Engineer: The target is an AlpA family phage regulatory protein from Alteromonadales: MNNEILNSKEVAKMLGISRATLWRLRTNNDSQCSNPFPKPIQITVRLIGWEKHVLDNWLKEQRKQLH

The starting antibody Fv, numbered sequentially along each chain, is: VH: QVQLVQSGAEVKKPGSSVKVSCKASGGSFDNYLIGWVRQAPGQGLEWVGSVSPNFGEANYARKFQGRVTITADKSSNIAYMELTSLRFEDTAVYYCARTQLLWYDYETGPSYSVMDVWGQGTTVTVSS VL: QSALTQPPSASGSPGQSVTISCTGTYNDIGDGLSVSWYQQHAGKVPKLMIFENDIRPSGVPDRFSGSKSGNTASLTVSGLQAEDEADYYCSSDAGNSNYHVFGGGTKLTVL

Structure prediction before any mutation:
Amino acid sequence: MNNEILNSKEVAKMLGISRATLWRLRTNNDSQCSNPFPKPIQITVRLIGWEKHVLDNWLKEQRKQLH
Amino acid sequence: QVQLVQSGAEVKKPGSSVKVSCKASGGSFDNYLIGWVRQAPGQGLEWVGSVSPNFGEANYARKFQGRVTITADKSSNIAYMELTSLRFEDTAVYYCARTQLLWYDYETGPSYSVMDVWGQGTTVTVSS
Amino acid sequence: QSALTQPPSASGSPGQSVTISCTGTYNDIGDGLSVSWYQQHAGKVPKLMIFENDIRPSGVPDRFSGSKSGNTASLTVSGLQAEDEADYYCSSDAGNSNYHVFGGGTKLTVL
Repeated sequence: MNNEILNSKEVAKMLGISRATLWRLRTNNDSQCSNPFPKPIQITVRLIGWEKHVLDNWLKEQRKQLH
Repeated sequence: QVQLVQSGAEVKKPGSSVKVSCKASGGSFDNYLIGWVRQAPGQGLEWVGSVSPNFGEANYARKFQGRVTITADKSSNIAYMELTSLRFEDTAVYYCARTQLLWYDYETGPSYSVMDVWGQGTTVTVSS
Repeated sequence: QSALTQPPSASGSPGQSVTISCTGTYNDIGDGLSVSWYQQHAGKVPKLMIFENDIRPSGVPDRFSGSKSGNTASLTVSGLQAEDEADYYCSSDAGNSNYHVFGGGTKLTVL
């Protein structure tokens, strides 16, 4: 199992998006979106990250919605 | 939509304590800090402190160190701020706010934080 | 005393632009540090308008813009409208100290 954890900068790079777009994805997670952006895990009090496999799965589901 | 709902107004005597609650509805405290900010009548915003619901760790502004305790109960989605040894100048509206952790870059330092969702405020009046 | 200094007031006529400054020490607002701006109408709760110096959250009009240069951040409100009359606060997450600071606030009046 791949347990790689990406920080916000790495996630933005992986997705090819801006800081503003990542913020909108993060803050609209509790909207009426059918495939909401994954919540981060909190590594420490001030450090967050996303597990890469969770992001990969989210992308897989996004591709289905584009078709 | 996440909303933060705070407990009702309090009138307290000098030397007493107050405990204000802040409950998340429409979402949870996961992956956030809960910050507390106060505003005295006609004055600006003043940061009191914050707590991590996941870690139970709190940080306080130096001015309040020793008089304030900020806690969170992750299972109930309720955070609390308790201020002791109340003084007349503690009269203020006390806000809780969901504090998002922002861009993390381990090479430039810790994450930045911003308060994106605010509770309605709790008026605490300290009078004789 | 506020660690971040703002002018106590600012004013402009409808349609004009107004810039509100926010100045602090290098350790409070310098390189690598992030500034946010909050709007507060009288009797209302604060609202996040700008974060990370220049990013608008969803629902904030594009006439609000932010910038930072050196130890000074700026909030510019262009195309000024009556509803922009409010108090505006800058804030910074002062380095890695787990310490958050607000500016003293600026009362923006629309003439």

Analyst: All structures and binding effects here are model predictions, so experiments could tell a different story.

Engineer: Is the first trial, heavy S52N/D116L with light F51I, worth synthesizing for tighter binding?

Analyst: No, it is predicted to bind worse. The mutations fall in CDR-H2, CDR-H3 and the light framework. Neither this variant nor the start docks reliably, so contacts offer no explanation.

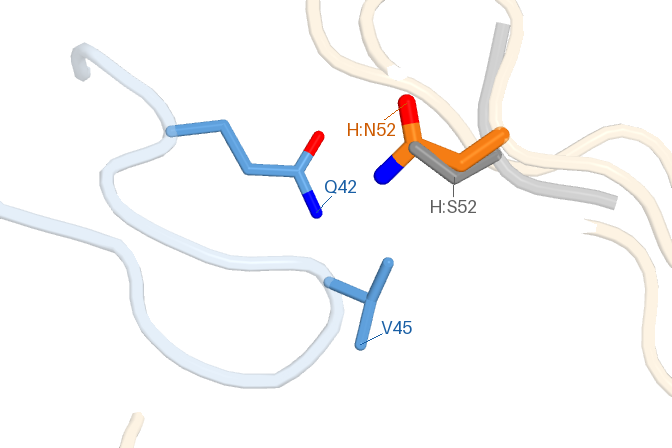
Heavy S52N near target Q42 and V45, with the old side chain gray, the new one orange and target residues blue. The close-ups each come from a single predicted structure, whose polar contacts are dashed; the discussion ignores those that don't recur across predictions.

Engineer: Does heavy L33T/F55H with light F51S improve or spoil binding?

Analyst: It tends to spoil predicted binding. Hydrophobic side chains in CDR-H1, CDR-H2 and the light framework become more polar, but the placement stays too uncertain to say why that hurts.

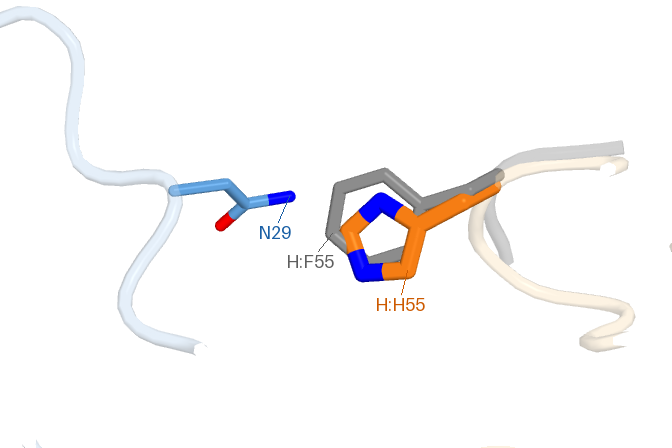
Heavy F55H near target N29, with the old binder overlaid on the new pose.

Engineer: Will light D31N engage the target more strongly?

Analyst: No, about as strongly in the model. It removes a CDR-L1 charge, and the asparagine finds no consistent partner.

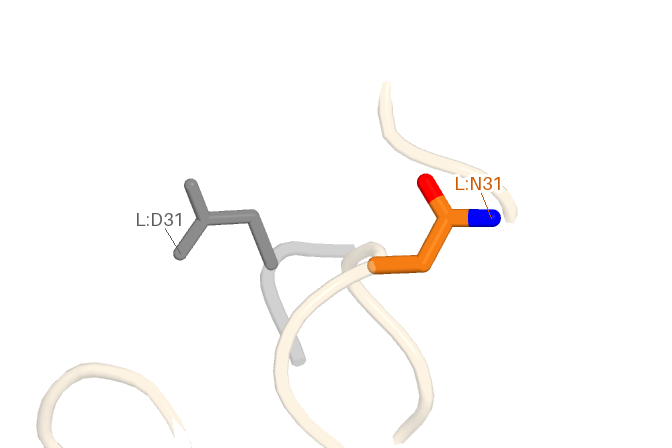
Light D31N, with the old binder overlaid on the new pose and no target residue close enough to draw.

Engineer: Should heavy L101I/Y104L with light D93G go into affinity maturation?

Analyst: No, these CDR-H3 and CDR-L3 mutations seem to undermine predicted binding. Docking remains unresolved, and the start is still the reference.

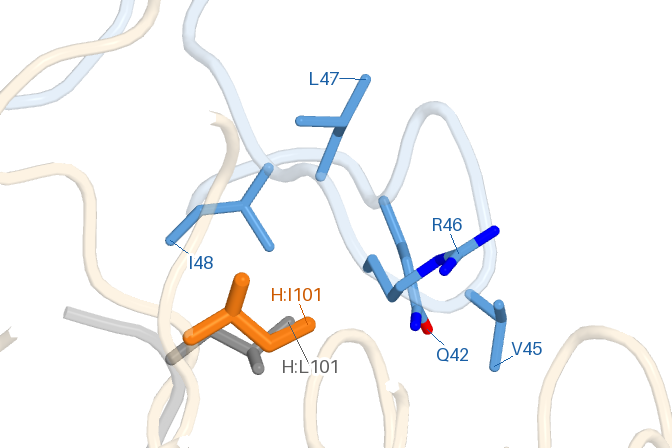
Heavy L101I near target Q42, V45, R46, L47 and I48.

Engineer: Is heavy W103D with light I55V/R56K worth making?

Analyst: Likely yes; predicted binding improves, making this the reference. A defined pose emerges, with heavy D103 in CDR-H3 hydrogen-bonding to target S8. In CDR-L2, light V55 rests against target R19 and A20, while light K56 grazes A20. A small hydrogen-bond acceptor may suit that polar helix start better than tryptophan, though no mutation can be credited alone.

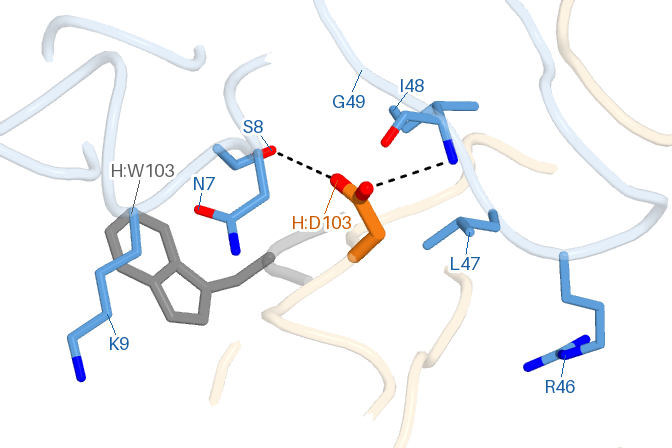
Heavy W103D near target N7, S8, K9 and R46 through G49.

Engineer: Does heavy L102K help or harm?

Analyst: It harms predicted binding severely. This CDR-H3 leucine lies against target W23, and with lysine the defined pose disappears. Presumably a positive charge is a poor replacement beside an aromatic ring on an arginine-rich surface.

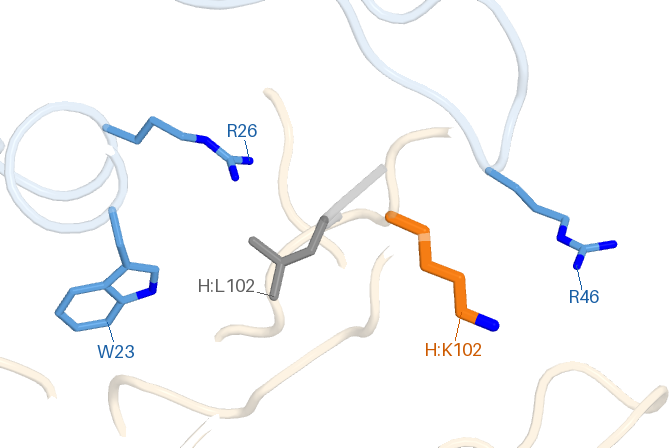
Heavy L102K near target W23, R26 and R46.

Engineer: Will heavy S28T strengthen the interaction?

Analyst: Yes, according to the model, and it becomes the reference. The CDR-H1 serine only brushes target K39 and the threonine keeps no regular contact, so the gain is unexplained.

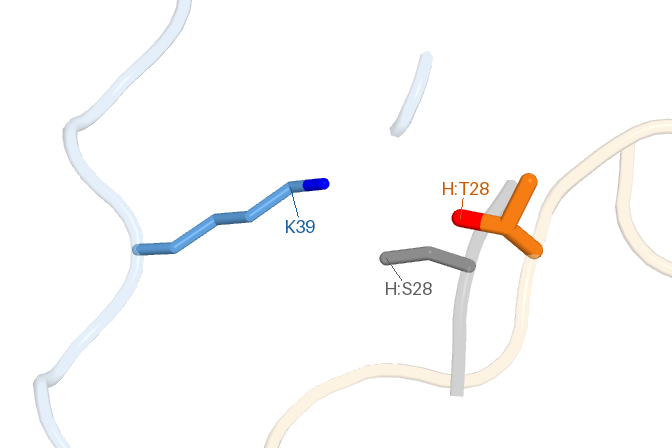
Heavy S28T near target K39.

Engineer: Does light D93Y belong in the maturation round?

Analyst: No, it is expected to weaken binding. In CDR-L3, a salt bridge to target R46 gives way to packing against it. Heavy S52 trades its hydrogen bond with target Q42 for contact with V45, and light L48 and P57 settle against target W23. The bulky ring may shift the fit unfavorably.

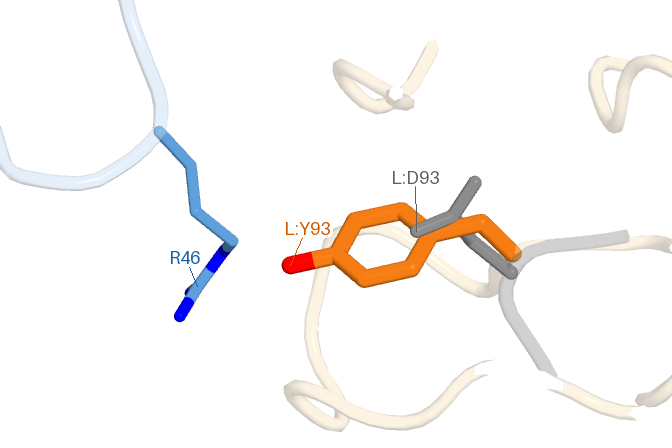
Light D93Y near target R46.

Engineer: Is light P57I worth synthesizing?

Analyst: Likely yes; modelled binding improves, so it carries forward. The CDR-L2 proline scarcely reaches target W23, whereas isoleucine packs against it, plausibly burying more of that hydrophobic ring.

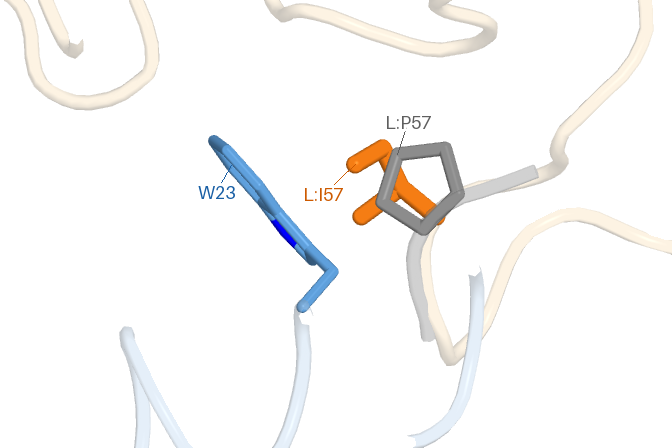
Light P57I near target W23.

Engineer: How does heavy D30H/S111P with light S58M affect binding?

Analyst: It tends to spoil it in the prediction. Heavy H30 in CDR-H1 still touches target K39 but loses the salt bridge. Heavy P111 in CDR-H3 stays against target R46 without serine's hydrogen bonds to its side chain and backbone. Light M58 in CDR-L2 keeps the contact with target R24. The lost polar interactions may be responsible, but their effects are inseparable.

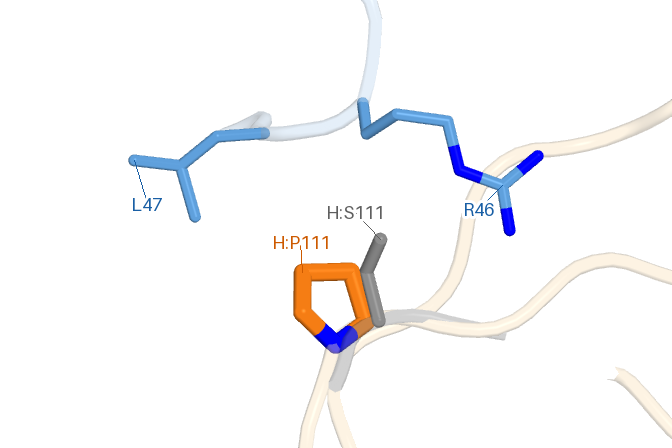
Heavy S111P near target R46 and L47.

Engineer: Will heavy L33I/L101E with light S58D grip more strongly?

Analyst: No, far less strongly by prediction, and the pose becomes uncertain. In the reference, heavy L101 packs against target R46 and I48 and makes a backbone hydrogen bond to R26. Heavy L33 skims target Q42, V45 and R46, and light S58 meets target R24. Glutamate may be unsuited to the leucine's packing role, though the other mutations could contribute.

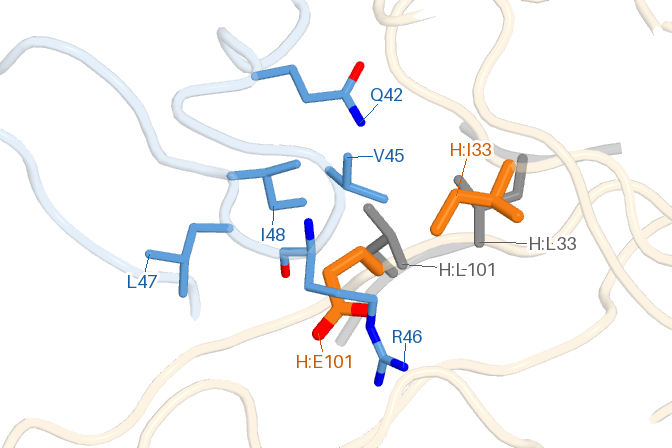
Heavy L101E/L33I near target Q42, V45, R46, L47 and I48.

Engineer: Should light D54W go into maturation?

Analyst: No, it seems to undermine computed binding. The CDR-L2 aspartate forms a salt bridge with target R19, while tryptophan finds no lasting contact. Light E52 also loses its backbone hydrogen bond to R19, suggesting that the acid helps hold this loop against the arginine.

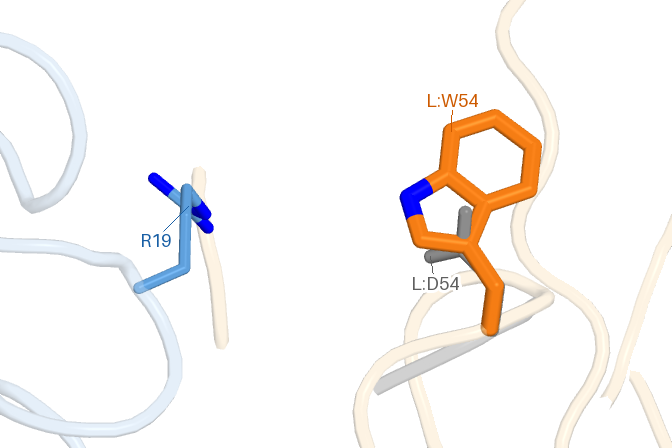
Light D54W near target R19.

Engineer: Is heavy P110A worth making?

Analyst: Likely yes; it is predicted to bind better and becomes the reference. Neither residue consistently touches the target. Removing proline might relax CDR-H3, but contacts cannot show that.

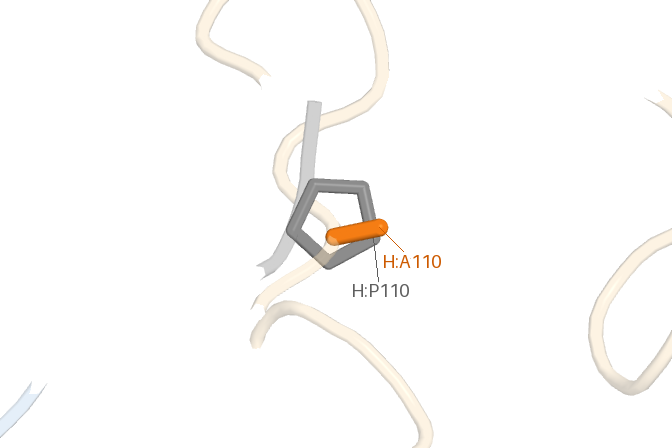
Heavy P110A, with no target residue close enough to draw.

Engineer: Does heavy D116F improve or spoil things?

Analyst: It tends to spoil modelled binding. Phenylalanine retains this CDR-H3 position's contact with target W23 and adds T27. Heavy N31 gains a hydrogen bond to the target Q42 backbone, and heavy S113 gains one to target R46, but heavy D30 loses its salt bridge with target K39. The larger side chain may displace the binder at a net cost.

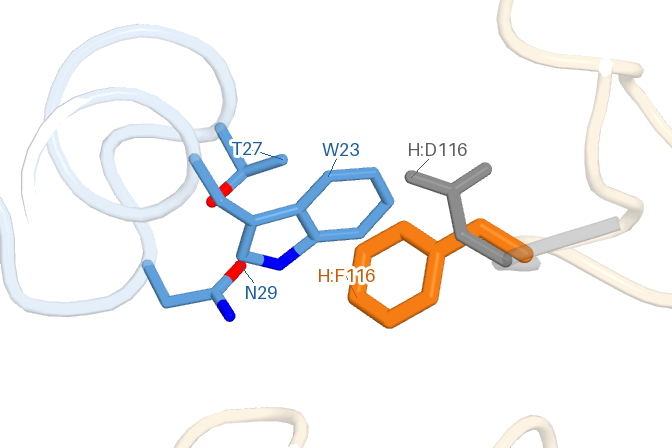
Heavy D116F near target W23, T27 and N29.

Engineer: Will heavy E107S engage the target more strongly?

Analyst: No, predicted strength is about the same. Neither side chain at this CDR-H3 position maintains a contact, which may explain the tolerance.

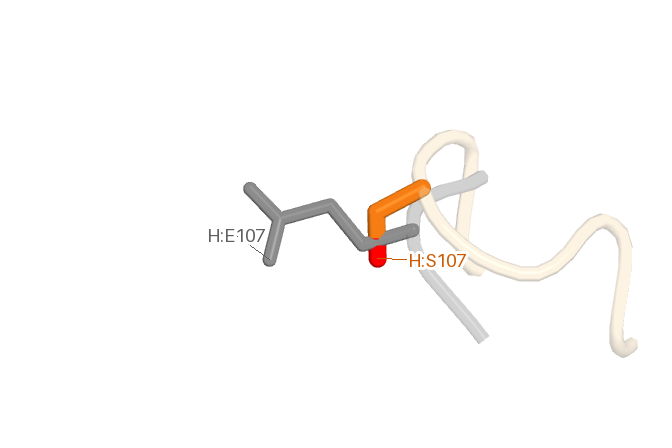
Heavy E107S, with no target residue close enough to draw.

Engineer: Should light D93T go into maturation?

Analyst: It is optional; predicted binding seems unaffected, and the reference stays. By now light D93 no longer holds target R46, and threonine makes no stable contact either. The earlier salt bridge therefore looks dispensable in this background.

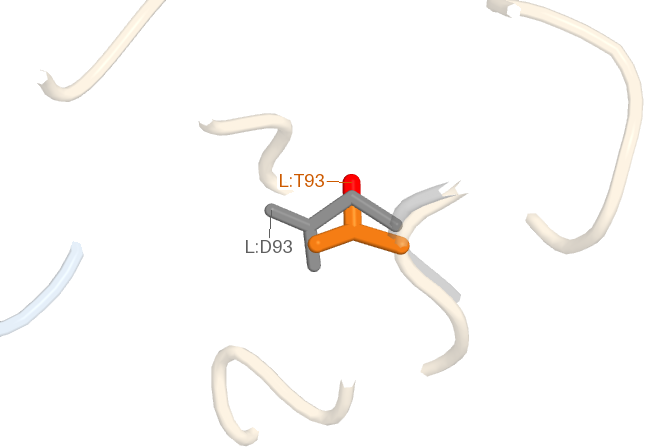
Light D93T, with no target residue close enough to draw.

Engineer: Which design is best overall?

Analyst: The one carrying heavy S28T/W103D/P110A and light I55V/R56K/P57I. It is predicted to bind far better than the start, with moderate confidence in its interface. Its sequence is: VH: QVQLVQSGAEVKKPGSSVKVSCKASGGTFDNYLIGWVRQAPGQGLEWVGSVSPNFGEANYARKFQGRVTITADKSSNIAYMELTSLRFEDTAVYYCARTQLLDYDYETGASYSVMDVWGQGTTVTVSS VL: QSALTQPPSASGSPGQSVTISCTGTYNDIGDGLSVSWYQQHAGKVPKLMIFENDVKISGVPDRFSGSKSGNTASLTVSGLQAEDEADYYCSSDAGNSNYHVFGGGTKLTVL

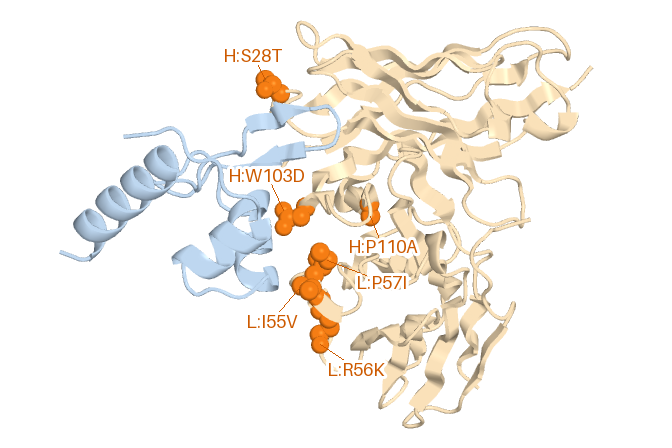
The final complex, with the target pale blue, the binder pale orange and side chains that differ from the start as orange spheres.

Engineer: What does this target want from a binder?

Analyst: The predictions favor hydrophobic cover for target W23, supplied by heavy L102 and V114 and light F51 and I57, with heavy Q100 and D116 alongside. Nonpolar side chains also line the target's Q42 to I48 stretch: heavy F55 on Q42, T44 and V45, heavy L101 on Q42, R46 and I48, and heavy Y104 on L47.

Around that packing, they favor well-placed acids. Light E52 and D54 pair with target R19, heavy D30 pairs with target K39, and heavy D103 hydrogen-bonds to target S8 and the S8 and K9 backbone. Heavy T28 and A110 are preferred for reasons the contacts leave open.

They disfavor lysine at heavy 102 and, less certainly, glutamate at heavy 101. They also disfavor large aromatics replacing the aspartates at light 54, light 93 or heavy 116, even where new contacts appear.